The target is the UPF0301 protein VV02_11145.

Target sequence: MEELTGRLLVAAPRASEEQPVDDVEDDVFDRSVVLVLHHDDEGAHGLVLNRPLSAEVDAVLPGWQQHVATPQCLFQGGPVSLDSALGLVSVPGDDTSLGIKRLFGAVGLVDLDAPPVVVMPEVAALRIFAGYTGWSGGQLEGEIRRGSWFVVDAEARDAFTDDPRDLWGDVLRRQAGTLRLVASFPVDPSLN

Starting minibinder sequence: SVEEEFERLFGENGFVKRLSPRAALIAQLSDPDGSKELIKAMPDEEIEELYRRFRERRRLANQ

A model of the two together, with the target as the first chain:
């Protein structure tokens, strides 16, 4: 069984520089990198890792700004439930820590109702997302089959990149074979 | 639903923190002209209506 939890979905580039009739969806996820938080027969949920918002963290969640990774802003995790905030954390080791829900590997969620001073000593990195993305049962598998997403292994640092604009290319360039070439191909095939 | 499953999987304690409509609008509006200060000053009733319209536009864009 292909297990997508904890992996990255890397948006495939469009074959044409001109749009089909439903461009709006492509614009939202153009060159996006999504971390899959959970995947099963009922569907999937993820966070878009490379869409920073202009909002300062303290304007929305006072007390947390000094603890987030650079750039120190909120990120948009996706278009669903824009009133939901998640604190994604890197927690090295395998200790049980109060106020941290481990998801996979060194990645977890922090209890944003807890005082930061209590939970942050165990945390190596924090990024706070507003909203998330989701798929109903079978939907993500269909999108992958249609070539909308490449599925690659995540490194724990991907979610905390200090350069979100380069994340898409950086992830692809570390792949072998054909995927690495995707990062190198020009968007406009009419280069003459 | 995608939202119901998300709450079931992750919604315990503060791991998914619910933002007020005002905070959610502040978070999502990428507006350099100071709309954030306007939102902070708006009455709650206007905020609720603005947020409802904002959510509907986002849902339609994701259909």
């Amino acid at each position: 069984m292909e297990e997508l939890t904890g992996r990255l979905l890397v948006a495939a580039p469009r074959a044409s520089e001109e749009q089909p009739v439903d461009d709006v969806e492509d614009d939202v996820f153009d060159r996006s990198v999504v971390l899959v938080l959970h995947h099963d027969d009922e569907g999937a949920h993820g966070l878009v890792l490379n869409r920073p918002l202009s909002a300062e963290v303290d304007a929305v969640l006072p007390g947390w700004q000094q603890h987030v990774a650079t750039p120190q802003c909120l990120f948009q995790g996706g278009p669903v439930s824009l009133d939901s905030a998640l604190g994604l954390v890197s927690v090295p080791g395998d200790d049980t820590s109060l106020g941290i829900k481990r998801l996979f590997g060194a990645v977890g969620l922090v209890d944003l109702d807890a005082p930061p001073v209590v939970v942050m000593p165990e945390v190596a990195a924090l990024r706070i997302f507003a909203g998330y993305t989701g798929w109903s049962g079978g939907q993500l598998e269909g999108e992958i089959r249609r070539g909308s997403w490449f599925v690659v292994d995540a490194e724990a640092r991907d979610a905390f990149t200090d350069d979100p604009r380069d994340l898409w290319g950086d992830v692809l360039r570390r792949q072998a074979g054909t995927l690495r070439l995707v990062a190198s191909f020009p968007v406009d095939p009419s280069l003459n | 639903s995608v939202e119901e499953e998300f709450e079931r999987l992750f919604g315990e304690n503060g791991f998914v923190k619910r933002l007020s409509p005002r905070a959610a609008l502040i978070a999502q509006l990428s507006d350099p002209d100071g709309s954030k200060e306007l939102i902070k000053a708006m009455p709650d009733e206007e905020i609720e209506e603005l947020y409802r319209r904002f959510r509907e536009r986002r849902r339609l864009a994701n259909q």

All structures here are computed, and each change in binding reflects how a prediction model rates the variant's interface, not a measurement.

## Lysines at 5 and 15

What does E5K/F15K do to the starting binder? Predicted binding stays about the same, so the parent is kept. Lys5 forms salt bridges with the target's Asp40 and Glu42. Lys15 retains most of Phe15's partners (target Ile100, Lys101 and Leu109 to Asp111) but loses Gly99. Its long aliphatic stem may partly stand in for the ring.

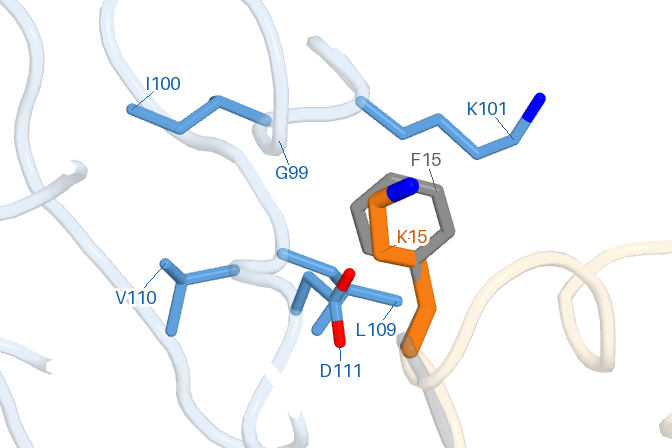
F15K beside target Ile100, Lys101 and Leu109, with the old side chain gray, the new one orange and target residues blue. Here and below, any dashes link polar atoms that lie close in one sampled model; some don't hold up in repeat predictions, and the text doesn't count them.

## Phenylalanine at 28

How does Q28F in the binder's second helix fare? It is predicted to strengthen binding and becomes the parent. Gln28 hydrogen-bonds to target Gln76 and lies against Leu82. Phe28 gives up the bond but touches both residues and also reaches Leu53 and Ala130. Covering this largely nonpolar patch probably outweighs the lost polar link.

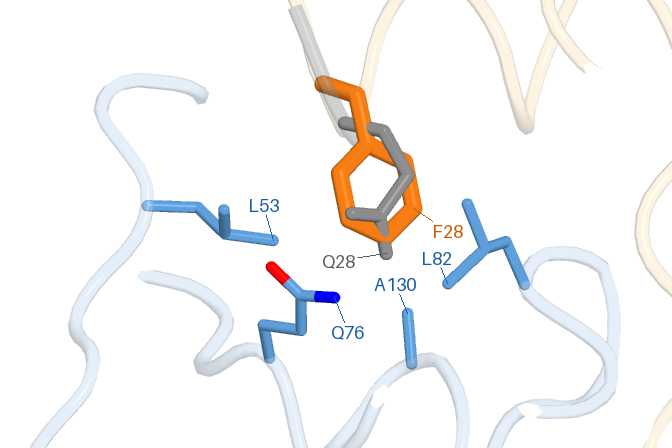
Q28F with target Leu53, Gln76, Leu82 and Ala130.

## Glutamine at 55

Does R55Q in the fourth helix matter? Predicted binding hardly moves, and the parent stays. Arg55 has no lasting contact with the target, and Gln55 only grazes target Asp83, so little is lost or gained.

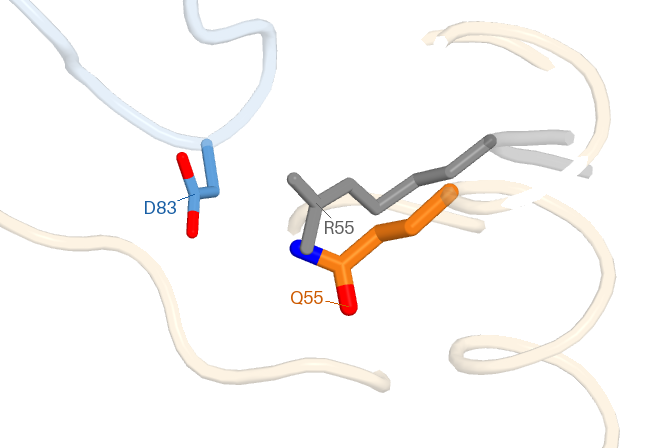
R55Q near target Asp83.

## Aspartate at 15, glycine at 24

What happens with F15D/A24G? The pair is predicted to weaken binding and is dropped. Asp15 forms a salt bridge with target Lys101 and still touches Leu109, but loses Gly99, Ile100, Val110 and Asp111. Gly24 loses alanine's contact with target Asp83. A short carboxylate covers nonpolar surface poorly, and glycine tends to destabilize helices, so either mutation could be responsible.

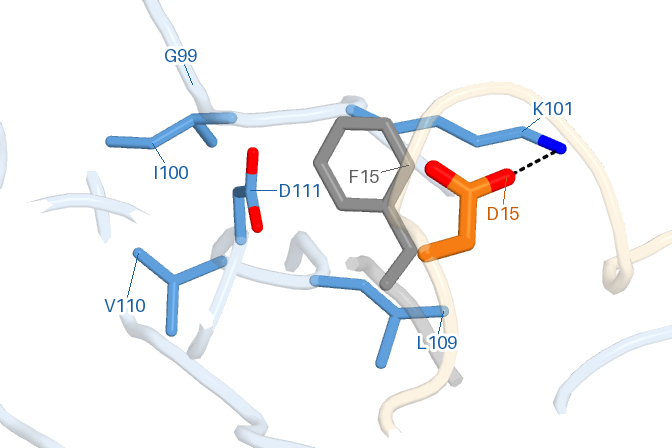
F15D with target Ile100, Lys101, Leu109 and Asp111.

## Glutamine at 23, phenylalanine at 51

What comes of A23Q/Y51F? Binding is predicted to be much as before, and neither mutation is kept. Gln23 hydrogen-bonds to the backbone of target Val60, which alanine only brushes. Phe51 sits more closely against target Leu82 and Asp83 than Tyr51 does. These contacts do not explain the flat result.

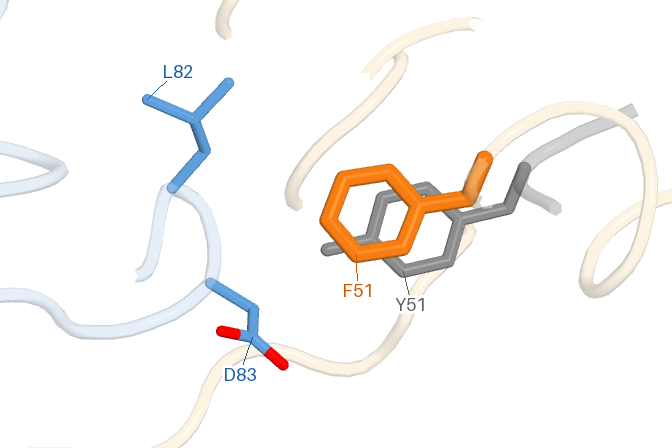
Y51F beside target Leu82 and Asp83.

## Valine at 58

What is the effect of R58V in the fourth helix? The model predicts stronger binding, making this variant the parent. Val58 keeps arginine's contact with target Leu82 and adds Pro79. Nearby, the binder's Tyr51 and Asn62 gain hydrogen bonds to the backbones of target Asp83 and Val28, respectively. A compact nonpolar side chain may let the helix settle better against this loop.

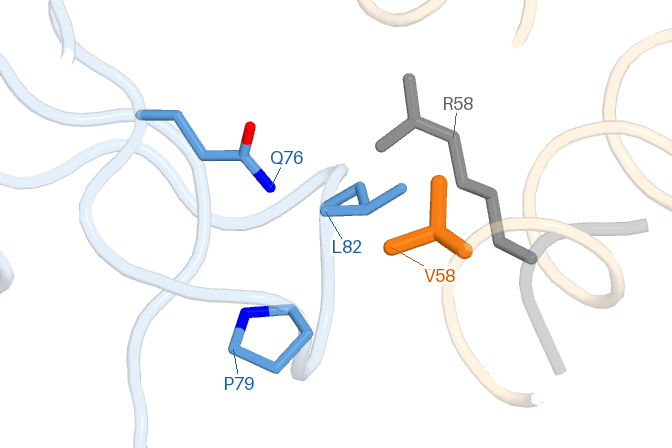
R58V with target Gln76, Pro79 and Leu82.

## Aspartate at 32, phenylalanine at 51

Where does P32D/Y51F lead? Together they are predicted to strengthen binding, and both enter the parent. Asp32, in a binder loop, gives up proline's contact with target Ser54 and finds no stable replacement. Phe51 trades the hydrogen bond to target Asp83 for contact with Leu82, while still touching Asp83. The extra nonpolar contact may help, but Y51F with A23Q was neutral in an earlier parent, and neither mutation here is tested alone.

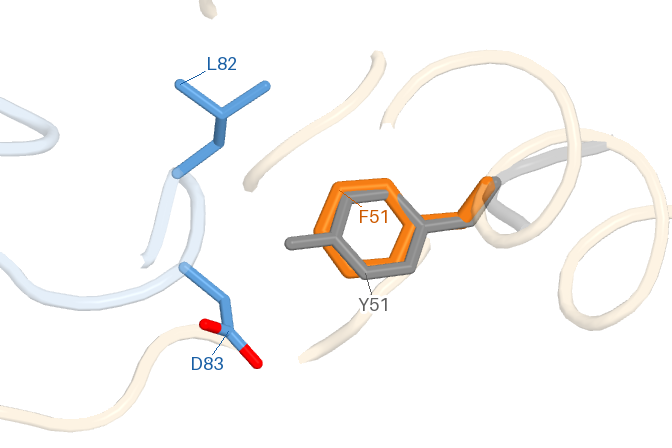
Y51F against target Leu82 and Asp83.

## Glutamine at 3, glutamate at 31

Does E3Q/D31E shift anything? No appreciable change in binding is predicted, and the parent stands. Gln3 still leans on target Val80 but loses the hydrogen bond to Ser81, suggesting that bond is dispensable. Glu31, like Asp31, merely skims target Ser54.

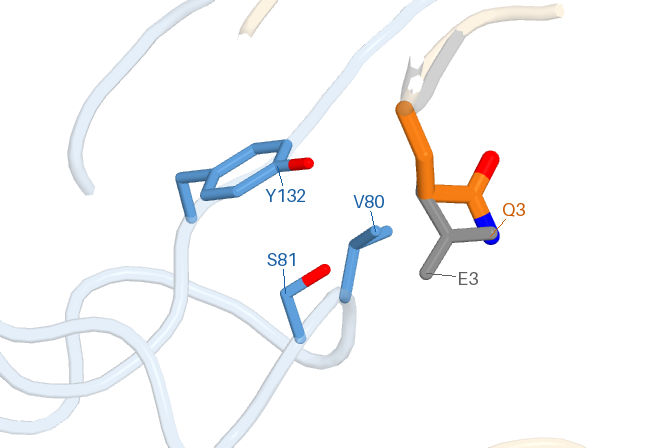
E3Q with target Val80, Ser81 and Tyr132.

## Glutamine at 23

What does A23Q do alone? It leaves predicted binding level and is not kept. Gln23 again reaches the backbone of target Val60. Such a hydrogen bond may simply replace one with water, bringing little net gain.

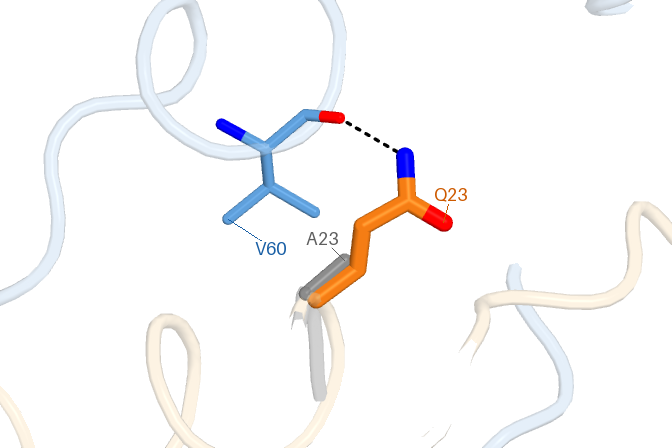
A23Q beside target Val60.

## Position 55 again

How does R55Q behave in the current parent? The binding prediction is again essentially unchanged, and arginine stays. Gln55 now rests against target Leu82 and hydrogen-bonds to its backbone, where Arg55 hardly reaches. Elsewhere, the binder's Glu12 loses its salt bridge with target Lys101.

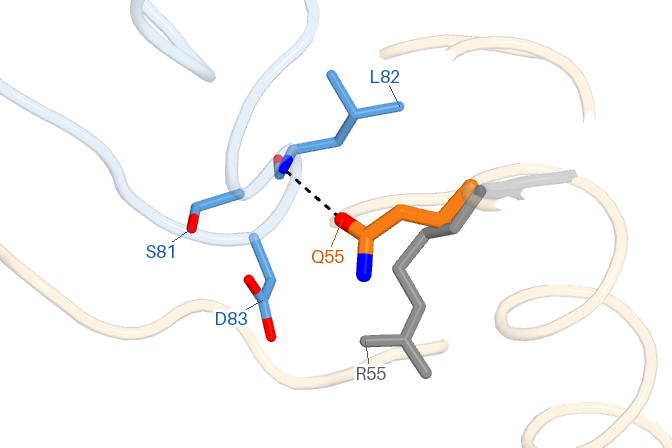
R55Q with target Ser81, Leu82 and Asp83.

## Glutamate at 33, glutamine at 55

And D33E/R55Q together? This variant matches the parent in predicted binding and is set aside. Neither Asp33 nor Glu33 holds a contact with the target. Gln55 makes the same contacts with target Leu82, and this time Glu12 keeps its salt bridge, so those contacts seem to add little.

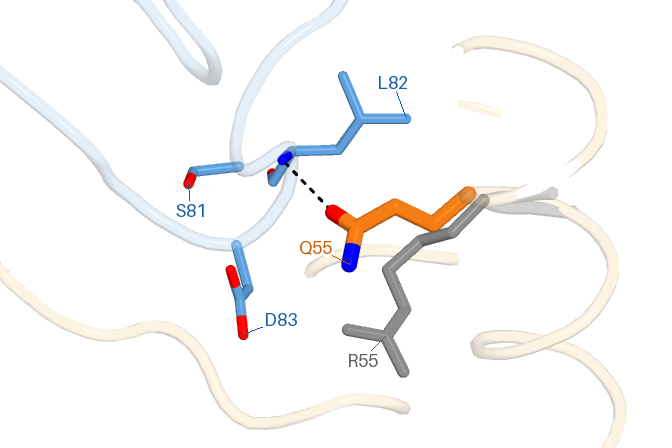
R55Q next to target Ser81, Leu82 and Asp83.

## Tyrosine at 10

What follows from F10Y in the first helix? Predicted binding holds roughly steady, so Phe10 remains. Phenylalanine lies against the target's strand residues Leu37, His45, Leu103 and Leu109. Tyrosine keeps only Leu109 and adds Lys101, perhaps shifting to accommodate its hydroxyl. The binder also loses Glu12's salt bridge and Gly14's backbone bond to target Leu112. The contacts leave it unclear why this costs so little.

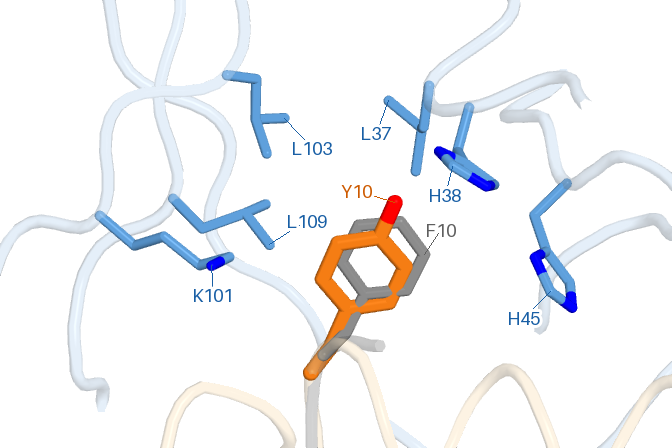
F10Y with target Leu37, His45, Lys101, Leu103 and Leu109.

## Glutamate at 8

What about the charge reversal R8E? It is predicted to be neutral for binding, and the parent is retained. Neither side chain engages the target, which probably explains why the charge matters so little.

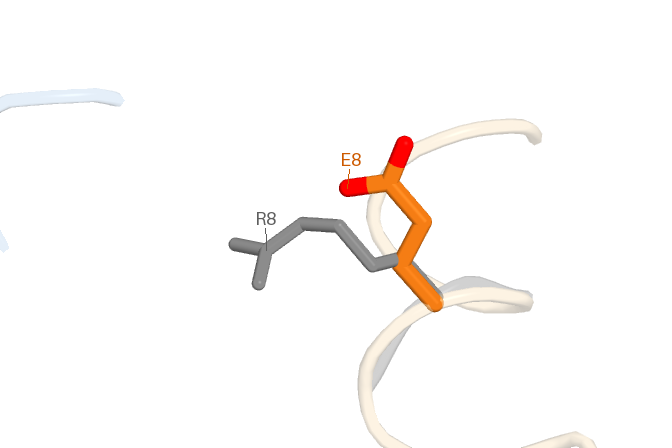
R8E, with no target residue close enough to be drawn.

## Arginine at 5

How does E5R compare with the parent? The two come out about even in predicted binding, and Glu5 stays. Glutamate only brushes target His45, whereas arginine lies against it, hydrogen-bonds to His38 and forms salt bridges with Asp40 and Glu42. The charges are complementary, but the cost of shedding water may cancel the benefit.

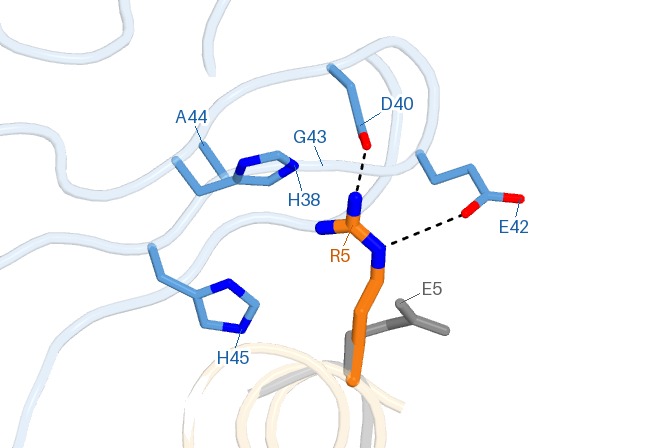
E5R with target His38, Asp40, Glu42 and His45.

## Arginine at 9

What does L9R change? Very little in predicted binding, so it is not adopted. Arg9 preserves leucine's contact with target His38, adds a hydrogen bond to it and pairs with Asp40. As at position 5, engaging this acidic patch seems to bring no net advantage.

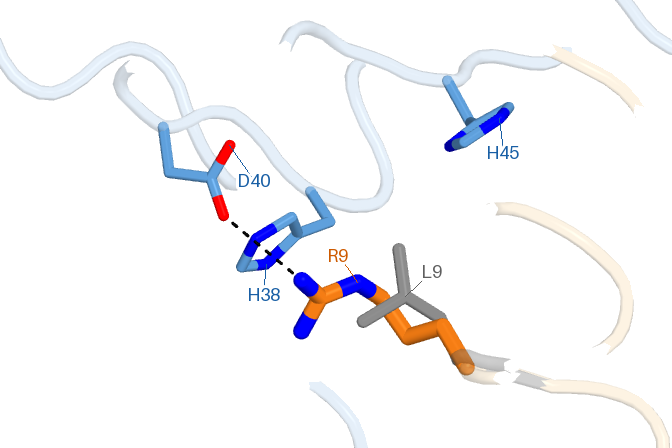
L9R near target His38, Asp40 and His45.

## Isoleucine at 10

How does F10I turn out? Weaker binding is predicted, and the parent keeps Phe10. Ile10 touches only target Leu37, losing His45, Leu103 and Leu109. The Glu12 and Gly14 links also disappear, while binder Phe6, Leu9 and Arg57 gain polar contacts. Tyrosine loses those same links without a penalty, so the likelier cause is that the shorter, branched side chain cannot reach across the site as a ring does.

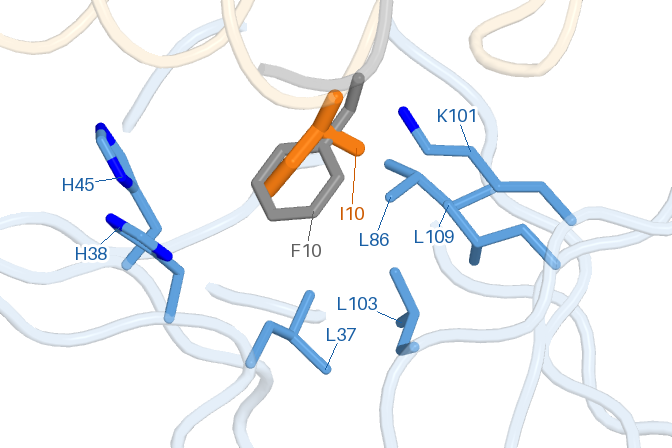
F10I with target Leu37, His45, Leu103 and Leu109.

## Arginine at 5, tyrosine at 10

What does combining them as E5R/F10Y give? Predicted binding is on a par with the parent, which stays. Arg5 pairs with target Asp40 and Glu42, and Tyr10 touches Lys101 and Leu109. The Glu12 and Gly14 links are lost again, and binder Arg57 pairs with target Asp26. The mutations appear no more useful together than apart.

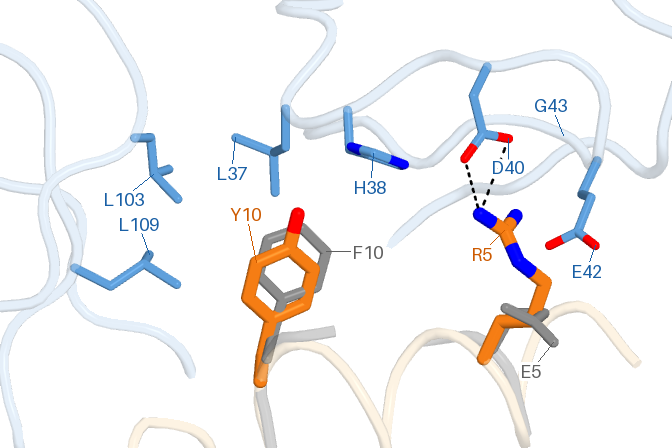
E5R/F10Y with target Leu37, Asp40, Glu42 and Leu109.

## What the target wants

The best design carries Q28F/P32D/Y51F/R58V. Its interface is modelled with confidence, and it is predicted to bind far better than the start.

Final sequence: SVEEEFERLFGENGFVKRLSPRAALIAFLSDDDGSKELIKAMPDEEIEELFRRFRERVRLANQ

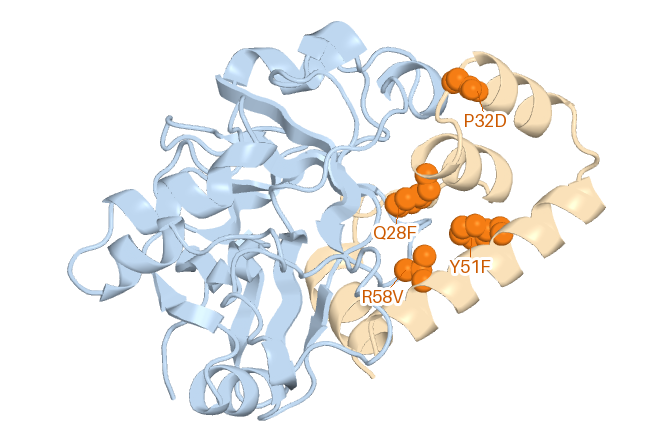
The final complex, with the target pale blue, the binder pale orange and side chains that differ from the start as orange spheres.

The predictions favor nonpolar coverage around the target's Leu82. The clearest choices are a phenylalanine at binder position 28, reaching target Leu53 and Ala130, and a compact valine at 58, against Pro79. Binder Phe51 and Phe54 also meet Leu82, though the gain with Phe51 cannot be separated from Asp32.

On the target's strands, the predictions favor an aromatic ring at binder position 10 and, less certainly, a large side chain at 15. Binder Val2 and Phe6 meet target His45, while Lys17 and Leu19 form backbone hydrogen bonds with target Ala85 and Asp83, respectively, and Arg18 pairs with Asp83. These positions were never varied, so their importance is inferred from the structure alone.

The changes to avoid are isoleucine at 10 and the combination of aspartate at 15 with glycine at 24. Extra salt bridges or hydrogen bonds from binder positions 5, 9, 23 and 55 bring no predicted gain.